Interviewer: The binder covers a mostly helical surface of a bacterial phosphoribosyl-ATP diphosphatase.

The target sequence is: MSQIFKELEQMIAERQKQNEPRFYTCRLLTEGTLVERKVNEEAYELIEAAFKGQRGDILYEATDLIFHFLVLLRKYGISLEEIEKELRKRRKDHENR

The starting binder is: ESDYELFARKVLRRVRRAKSLSDALQVLVDEADLFMRLEVVAILSRGGDDAPERIKRAYEELRKAYERLRRRIRRIWREREAQ

Co-folded model of the target and the binder:
């Protein structure tokens, strides 16, 4: 797993500990359904950028989507390490057949 | 095209969907906060003795883009209310 994604995950964890409403990350982690709605919105923005074929916009929106995705995982107590283990488990299941 | 131009285009696109000036300005605040967080993570991940100076420059450039957008958003909203 890329080190920069682990560093981003750690920044989100630090924001969670701070729990200061002036920070957007903290609001995503604590306000009702905010992060869930933002993941949906950012996914839509990425798809729109893809239809337009604008590479810069695609990268920008993909980065924004990944950020909100990581915040969503954090809200529900799921780590990138757990996601990696799930994929490895599925791979192992196919190898043993 | 610069990251600040991509930032500005996204903010203005989302402002079009806002239901009030307050909501529109909140879009700008939230997008700027996110932009700066991603910049800080990127700068620190790259490392180097000049990281503090790179962070300062990123903040200064974002602030310029932010203030230009804030003024433009207020102008857009005044024109909508005049209709």
């Amino acid at each position: 797993m890329s080190q920069i994604f682990k560093e981003l995950e750690q920044m989100i964890a630090e924001r969670q500990k701070q729990n200061e409403p002036r920070f957007y990350t903290c609001r995503l982690l604590t306000e009702g359904t905010l992060v869930e709605r933002k993941v949906n919105e950012e996914a839509y923005e990425l798809i729109e950028a893809a239809f337009k074929g604008q590479r810069g916009d695609i990268l920008y929106e993909a980065t924004d989507l990944i950020f909100h995705f990581l915040v969503l995982l954090r809200k529900y107590g799921i780590s990138l390490e757990e996601i990696e283990k799930e994929l490895r488990k599925r791979r192992k299941d196919h190898e043993n057949r | 095209e610069s990251d600040y131009e991509l930032f500005a285009r996204k903010v203005l696109r989302r402002v079009r969907r806002a239901k009030s000036l307050s909501d529109a300005l909140q879009v700008l605040v939230d997008e700027a906060d996110l932009f700066m967080r991603l910049e800080v993570v990127a700068i620190l991940s790259r490392g180097g003795d000049d990281a503090p100076e790179r962070i300062k420059r990123a903040y200064e450039e974002l602030r310029k883009a932010y203030e230009r957008l804030r003024r433009r958003i207020r102008r857009i909203w005044r024109e909508r209310e005049a209709q």

What is that surface like?

Designer: One part is rich in acidic residues, including E42, E45, D57, E61 and D64, and faces the binder's first helix, beside the target's aromatic Y60. The binder's second helix lies along a more hydrophobic stretch that includes I4, L8, M11, Y24 and F67. Every structure and outcome here is a computational prediction, with no assay behind it.

Interviewer: Each variant is compared with the parent sequence, the best binder so far. What does L6F/F7L/R17K/L38N do?

Designer: Predicted binding is much weaker, and the variant has no reliable placement on the target. In the parent, L6 and F7 rest against target Y60, R17 pairs with E45, and L38 touches L8. A polar asparagine may suit that last contact poorly, but four simultaneous substitutions obscure the cause.

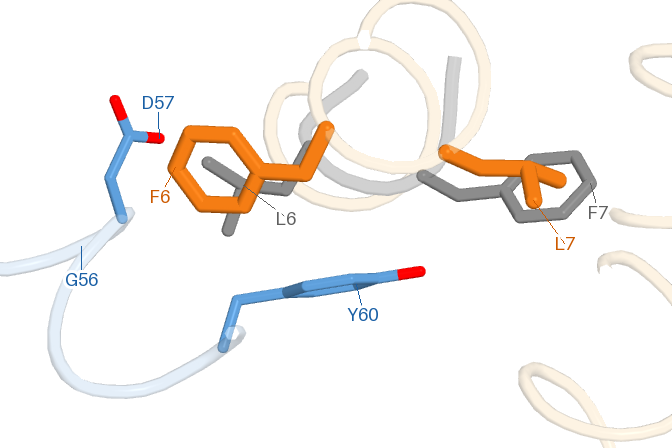
L6F/F7L near target G56, D57 and Y60, with old side chains in gray, new ones in orange and target residues in blue. Throughout, dashed lines are the polar contacts of just the one model drawn; the description keeps to bonds found in a majority of the models.

Interviewer: And K10Y/L34F/F35Y/R37E?

Designer: It is a far poorer predicted binder, with no dependable pose. Binder K10 forms salt bridges with target E42, E61 and D64, which a neutral tyrosine cannot replace. The other substitutions alter side chains touching Y24, F67, Y60 and M11, so the lost charge is only one candidate.

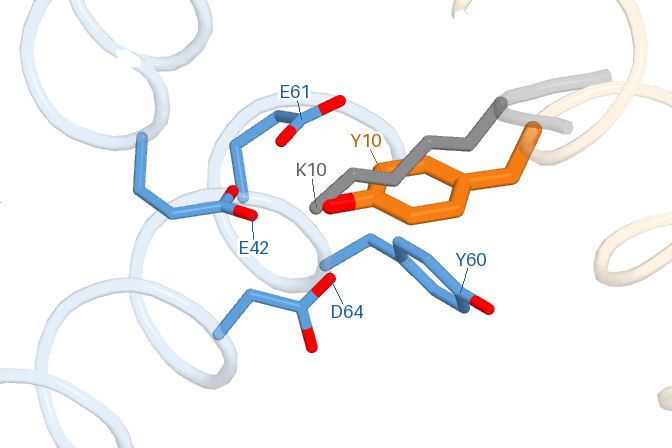
K10Y with target E42, Y60, E61 and D64.

Interviewer: What about D3A/S45H?

Designer: The modelled interaction gets stronger, and this becomes the parent sequence. On the second helix, S45 touches target I4 and hydrogen-bonds to E7. Histidine keeps both contacts and adds packing against Q3 and E7, plausibly because its ring covers more surface while remaining polar. Position 3 only grazes Y60 either way, though removing an acid near an acidic surface could also help.

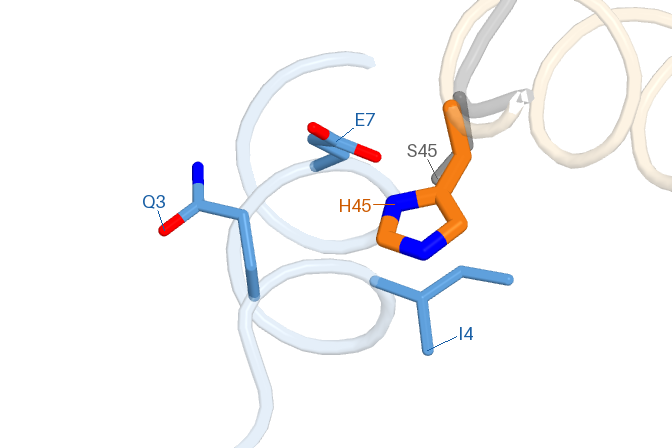
S45H beside target Q3, I4 and E7.

Interviewer: How does V41Y/H45L fare?

Designer: It is predicted to destabilize the complex greatly, leaving its arrangement uncertain. Binder V41 sits against target L8 and M11, where tyrosine may be too bulky, and leucine cannot make H45's hydrogen bond to E7.

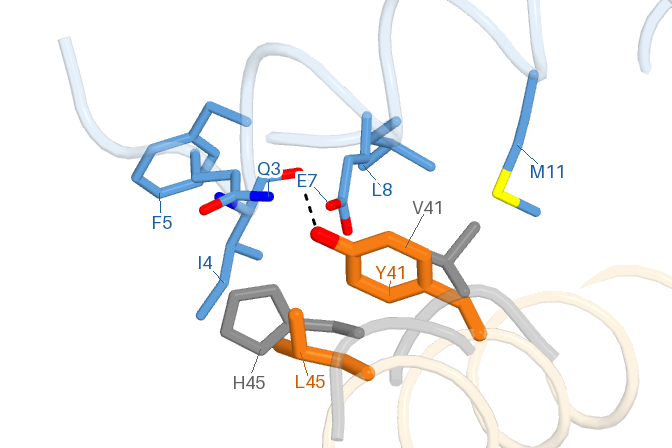
V41Y/H45L with target Q3, I4, F5, E7, L8 and M11.

Interviewer: Suppose the substitutions are K10Y/L38F.

Designer: Predicted binding is far weaker, and no trustworthy pose emerges. Tyrosine again removes the charge of K10, which in this parent also reaches target E45. Phenylalanine keeps position 38 hydrophobic but may not fit against the target's L8 as leucine does.

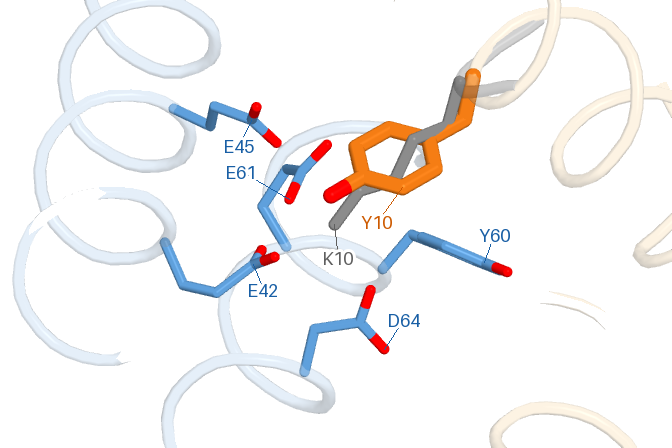
K10Y laid onto the parent's pose, with target E42, E45, Y60, E61 and D64.

Interviewer: What happens with A3L/L34Q?

Designer: The modelled interaction gets much weaker, and the binder's position is unresolved. Its L34 nestles against the target's Y24 and F67, and a polar amide is probably a poor partner for those rings. A3 scarcely reaches Y60, which makes position 34 the likelier cause, without proving it.

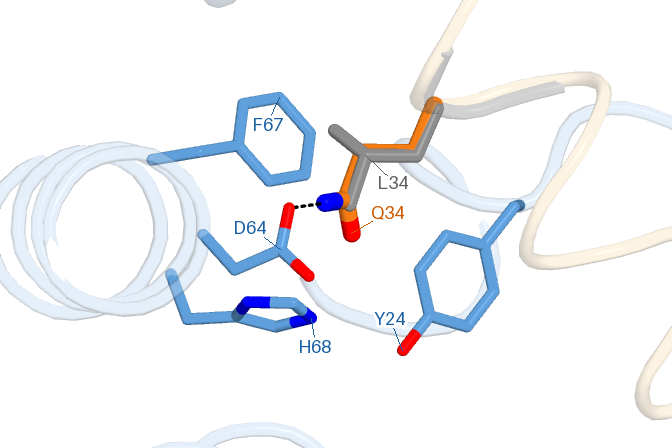
L34Q among target Y24, D64, F67 and H68.

Interviewer: And F7L/L38Y?

Designer: This is a much poorer predicted binder, without a credible docking arrangement. It removes the ring that F7 sets against target Y60 and puts a larger, partly polar ring where L38 meets L8. Asparagine, phenylalanine and tyrosine at 38 all appear in weaker variants, suggesting that leucine's shape matters, although none is tried alone.

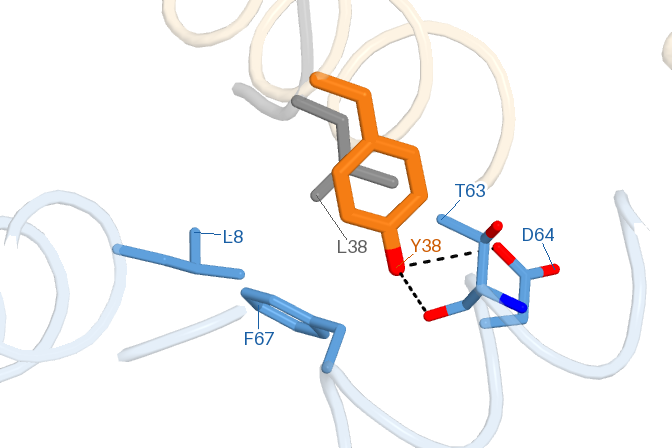
L38Y near target L8, T63, D64 and F67.

Interviewer: What comes of S22E/L34A/K64A/R71P?

Designer: It is predicted to weaken binding severely, with no clear pose. Of these binder residues, only L34 steadily touches the target, and alanine is probably too short to fill its place against Y24 and F67. Proline could also disrupt the binder's third helix, so the fold itself may suffer.

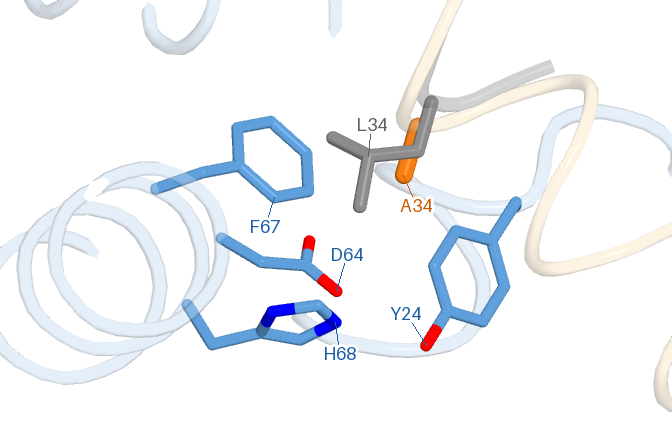
L34A with target Y24, D64, F67 and H68.

Interviewer: How about R13Y/R14N/R17I/V41W?

Designer: Predicted binding is much weaker, and the complex cannot be modelled with confidence. The first helix gives up three positive charges: R13 pairs with target E45 and E61, R14 with E41, E42 and E45, and R17 just brushes E45. Tryptophan may also crowd the site that V41 occupies against L8 and M11.

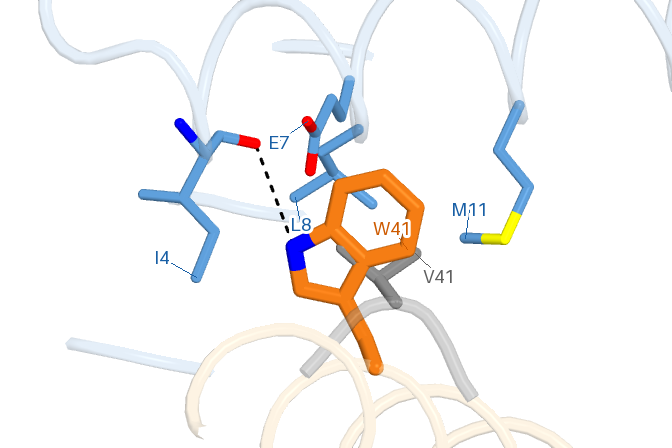
V41W beside target I4, E7, L8 and M11.

Interviewer: What does L6M/V41N give?

Designer: A far poorer predicted binder, whose placement is in doubt. Binder L6 lies against target G56, D57 and Y60, and methionine is hydrophobic too, though more flexible. Asparagine is near valine's size but polar, which probably suits L8 and M11 badly. Their effects cannot be separated.

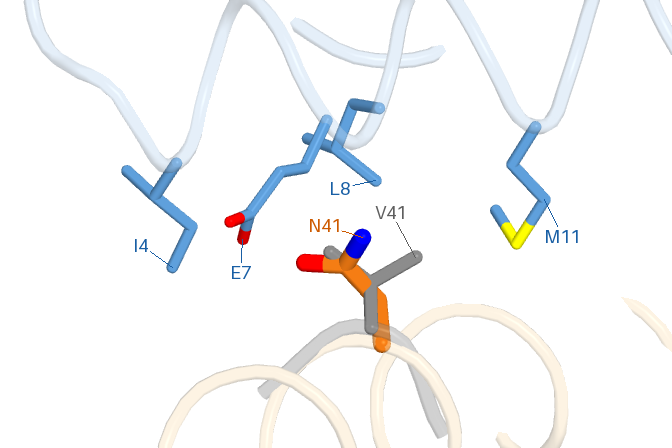
V41N with target I4, E7, L8 and M11.

Interviewer: And R9H/D33F?

Designer: The pair is predicted to destabilize the complex sharply, and no convincing pose remains. Binder R9 forms a salt bridge with target D57, which the shorter, mostly neutral histidine is unlikely to keep. D33 hydrogen-bonds to the backbone of target Y24, something a phenylalanine side chain cannot do.

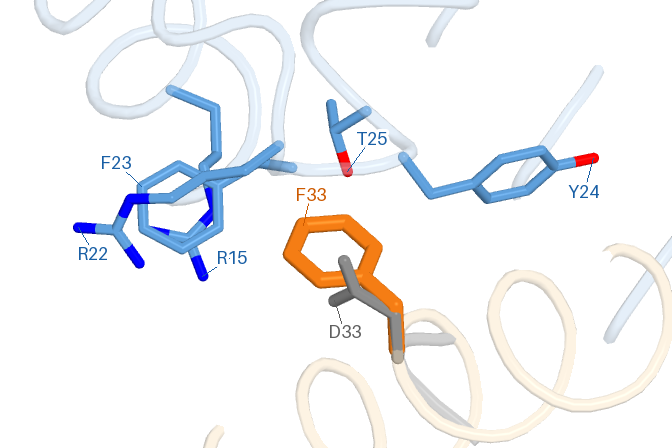
D33F laid onto the parent's pose, near target R15, R22, F23, Y24 and T25.

Interviewer: Where does F7I/R14K/D30E/H45M lead?

Designer: The modelled interaction gets far weaker, with the binder's orientation unsettled. R14K and D30E preserve charge but change the reach of residues that pair with the target's glutamates and R27, respectively. Isoleucine lacks F7's ring for Y60, and methionine is a poor replacement for H45's hydrogen bond to E7. Any of these could contribute.

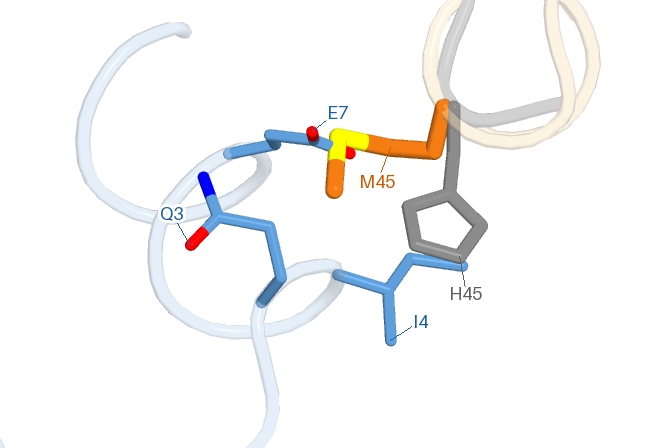
H45M laid onto the parent's pose, beside target Q3, I4 and E7.

Interviewer: What is the result of E5Q/R37D?

Designer: Predicted binding is much stronger, and the variant becomes the parent sequence. Binder R37 sits close to target R15, positive against positive. Aspartate forms a salt bridge there while still touching M11. Turning repulsion into attraction is the likely explanation, though E5Q, which makes no steady contact, may share the credit. The earlier R37E also reverses this charge, but its three accompanying substitutions could mask any benefit.

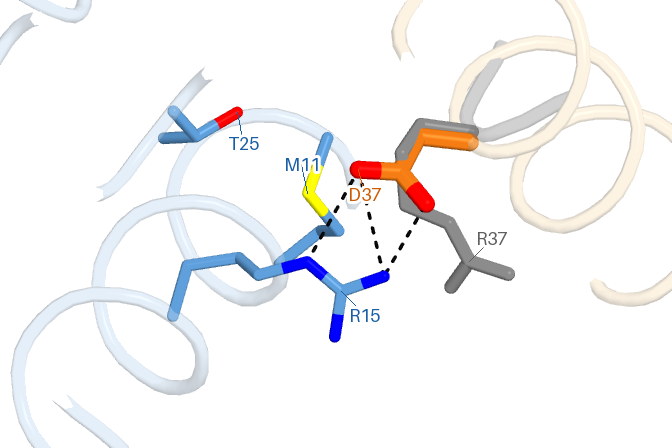
R37D with target M11, R15 and T25.

Interviewer: And Y4L/A8S/V27G/E39Q?

Designer: It is a better predicted binder and takes over as the parent. None of these positions steadily touches the target, before or after, and binder R14 even loses its salt bridges with E41, E42 and E45. The contacts do not explain the gain.

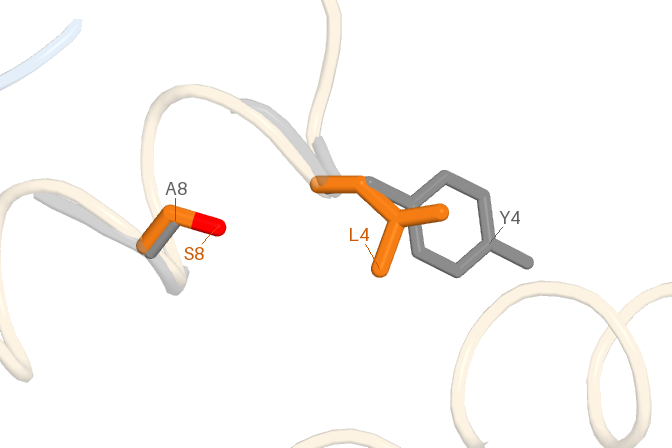
Y4L/A8S, with no target residue close enough to draw.

Interviewer: What about K19A/R80L?

Designer: The modelled interaction gets much weaker. Neither the loop position 19 nor position 80 on the third helix has a lasting target contact. Elsewhere, binder F35 loses its packing against Y60, while R17 gains a salt bridge with E48. An indirect shift is possible, but the cause is unclear.

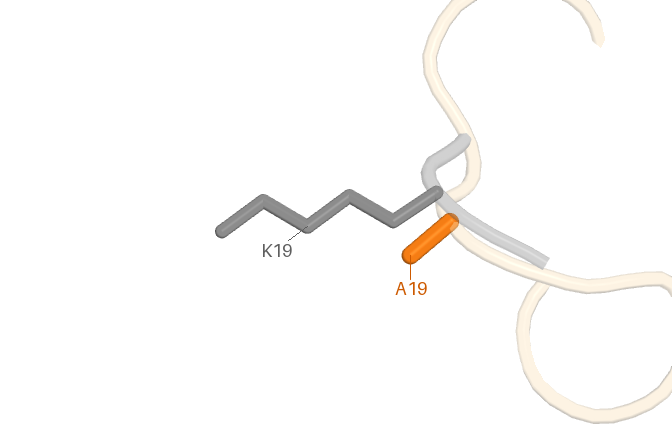
K19A, with no target residue near enough to show.

Interviewer: How does R70L/E81A compare?

Designer: Predicted binding is essentially unchanged, so the parent stays. Both positions lie on the third helix, off the interface. Binder K10 and R17 pick up salt bridges with target E45 and E48, respectively, so additional charge pairs need not bring a predicted gain.

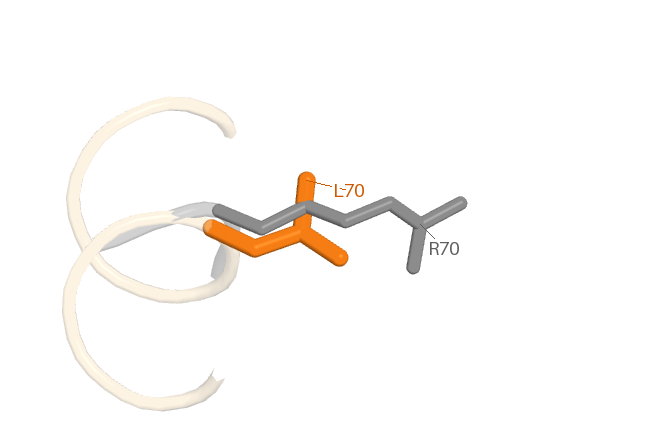
R70L, with no target residue within drawing range.

Interviewer: And A3P/L6Y/K10L/Q26L?

Designer: This is predicted to weaken binding greatly. Leucine at 10 only skims target E61 and D64, losing lysine's salt bridges. Tyrosine at 6 keeps Y60 and hydrogen-bonds to E61 and D64, but gives up G56 and D57. Binder F7 also comes off Y60, and E1 approaches the like-charged D57. Positions 3 and 26 stay marginal contacts. As with K10Y, losing the lysine is a plausible cause that no variant isolates.

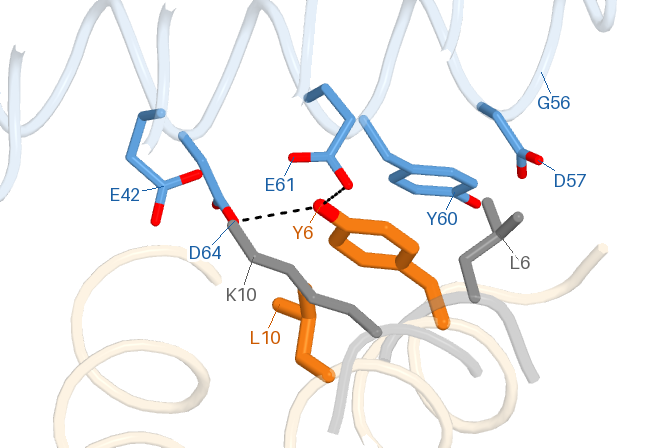
L6Y/K10L among target E42, G56, D57, Y60, E61 and D64.

Interviewer: What does V29A/W77M do?

Designer: The modelled interaction stays about the same, and the parent is retained. Neither position has a steady target contact, with either side chain. Binder R14 regains its salt bridge to E41 without evident benefit.

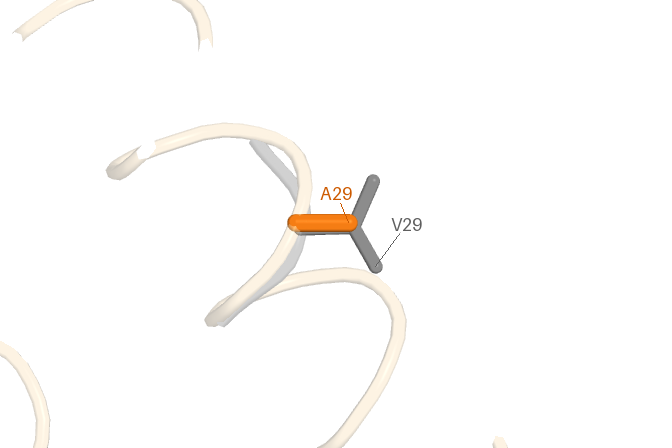
V29A, with no target residue close enough to include.

Interviewer: And L6E/V41A?

Designer: Predicted binding is far weaker. Glutamate at 6 still touches target G56 and Y60, but places a negative charge beside D57. Alanine at 41 hardly reaches L8 and M11, where valine packs against both and against E7. Repulsion and lost packing probably both contribute.

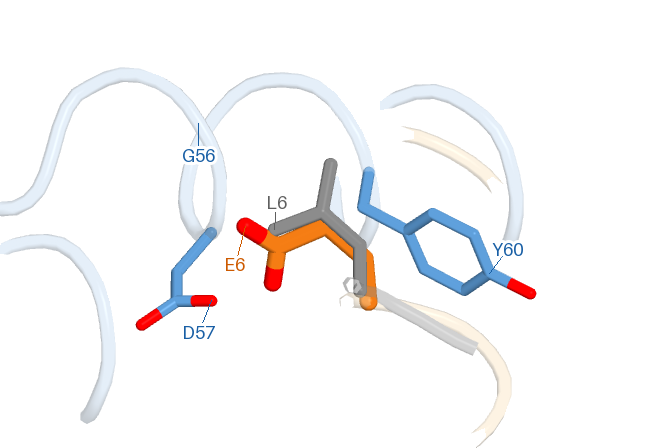
L6E beside target G56, D57 and Y60.

Interviewer: Which design comes out best overall?

Designer: The one combining D3A/S45H, E5Q/R37D and Y4L/A8S/V27G/E39Q. It is a far better predicted binder than the start, with a confidently modelled interface.

Its sequence is: ESALQLFSRKVLRRVRRAKSLSDALQGLVDEADLFMDLQVVAILHRGGDDAPERIKRAYEELRKAYERLRRRIRRIWREREAQ

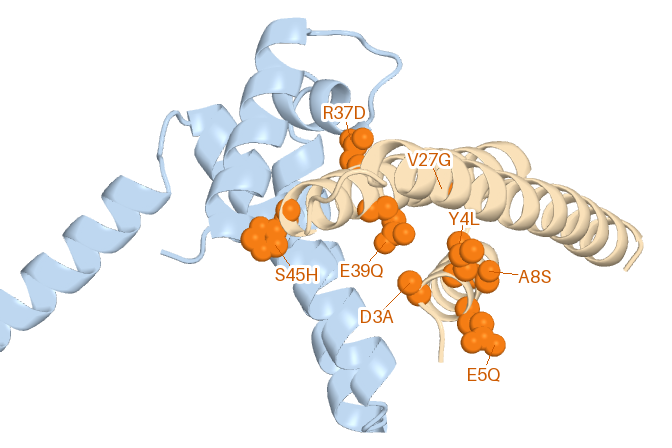
The final complex, with the target pale blue, the binder pale orange and side chains that differ from the start as orange spheres.

Interviewer: So what does this target want from a binder?

Designer: On the first helix, the predictions favor positive side chains facing the acidic patch: K10 among target E42, E61 and D64, R9 at D57, and R13 and R17 at E45. Binder R14's salt bridges appear dispensable. Around target Y60, they favor the hydrophobic L6, F7 and F35.

On the second helix, they favor closely fitting aliphatic residues: L34 against target Y24 and F67, L38 against L8, and V41 against L8 and M11. Aspartates suit the neighboring sites, with binder D30 pairing with R27, D33 bonding to the Y24 backbone and D37 pairing with R15. H45 offers both packing and a hydrogen bond at target E7.

The predictions disfavor variants that remove the charge at binder position 10, put an acid at 6, or make 34, 38 or 41 polar or very different in size. A positive charge facing target R15 also looks best avoided. Because substitutions always come in groups, each of these preferences is an inference, and even positions off the interface can change predicted binding.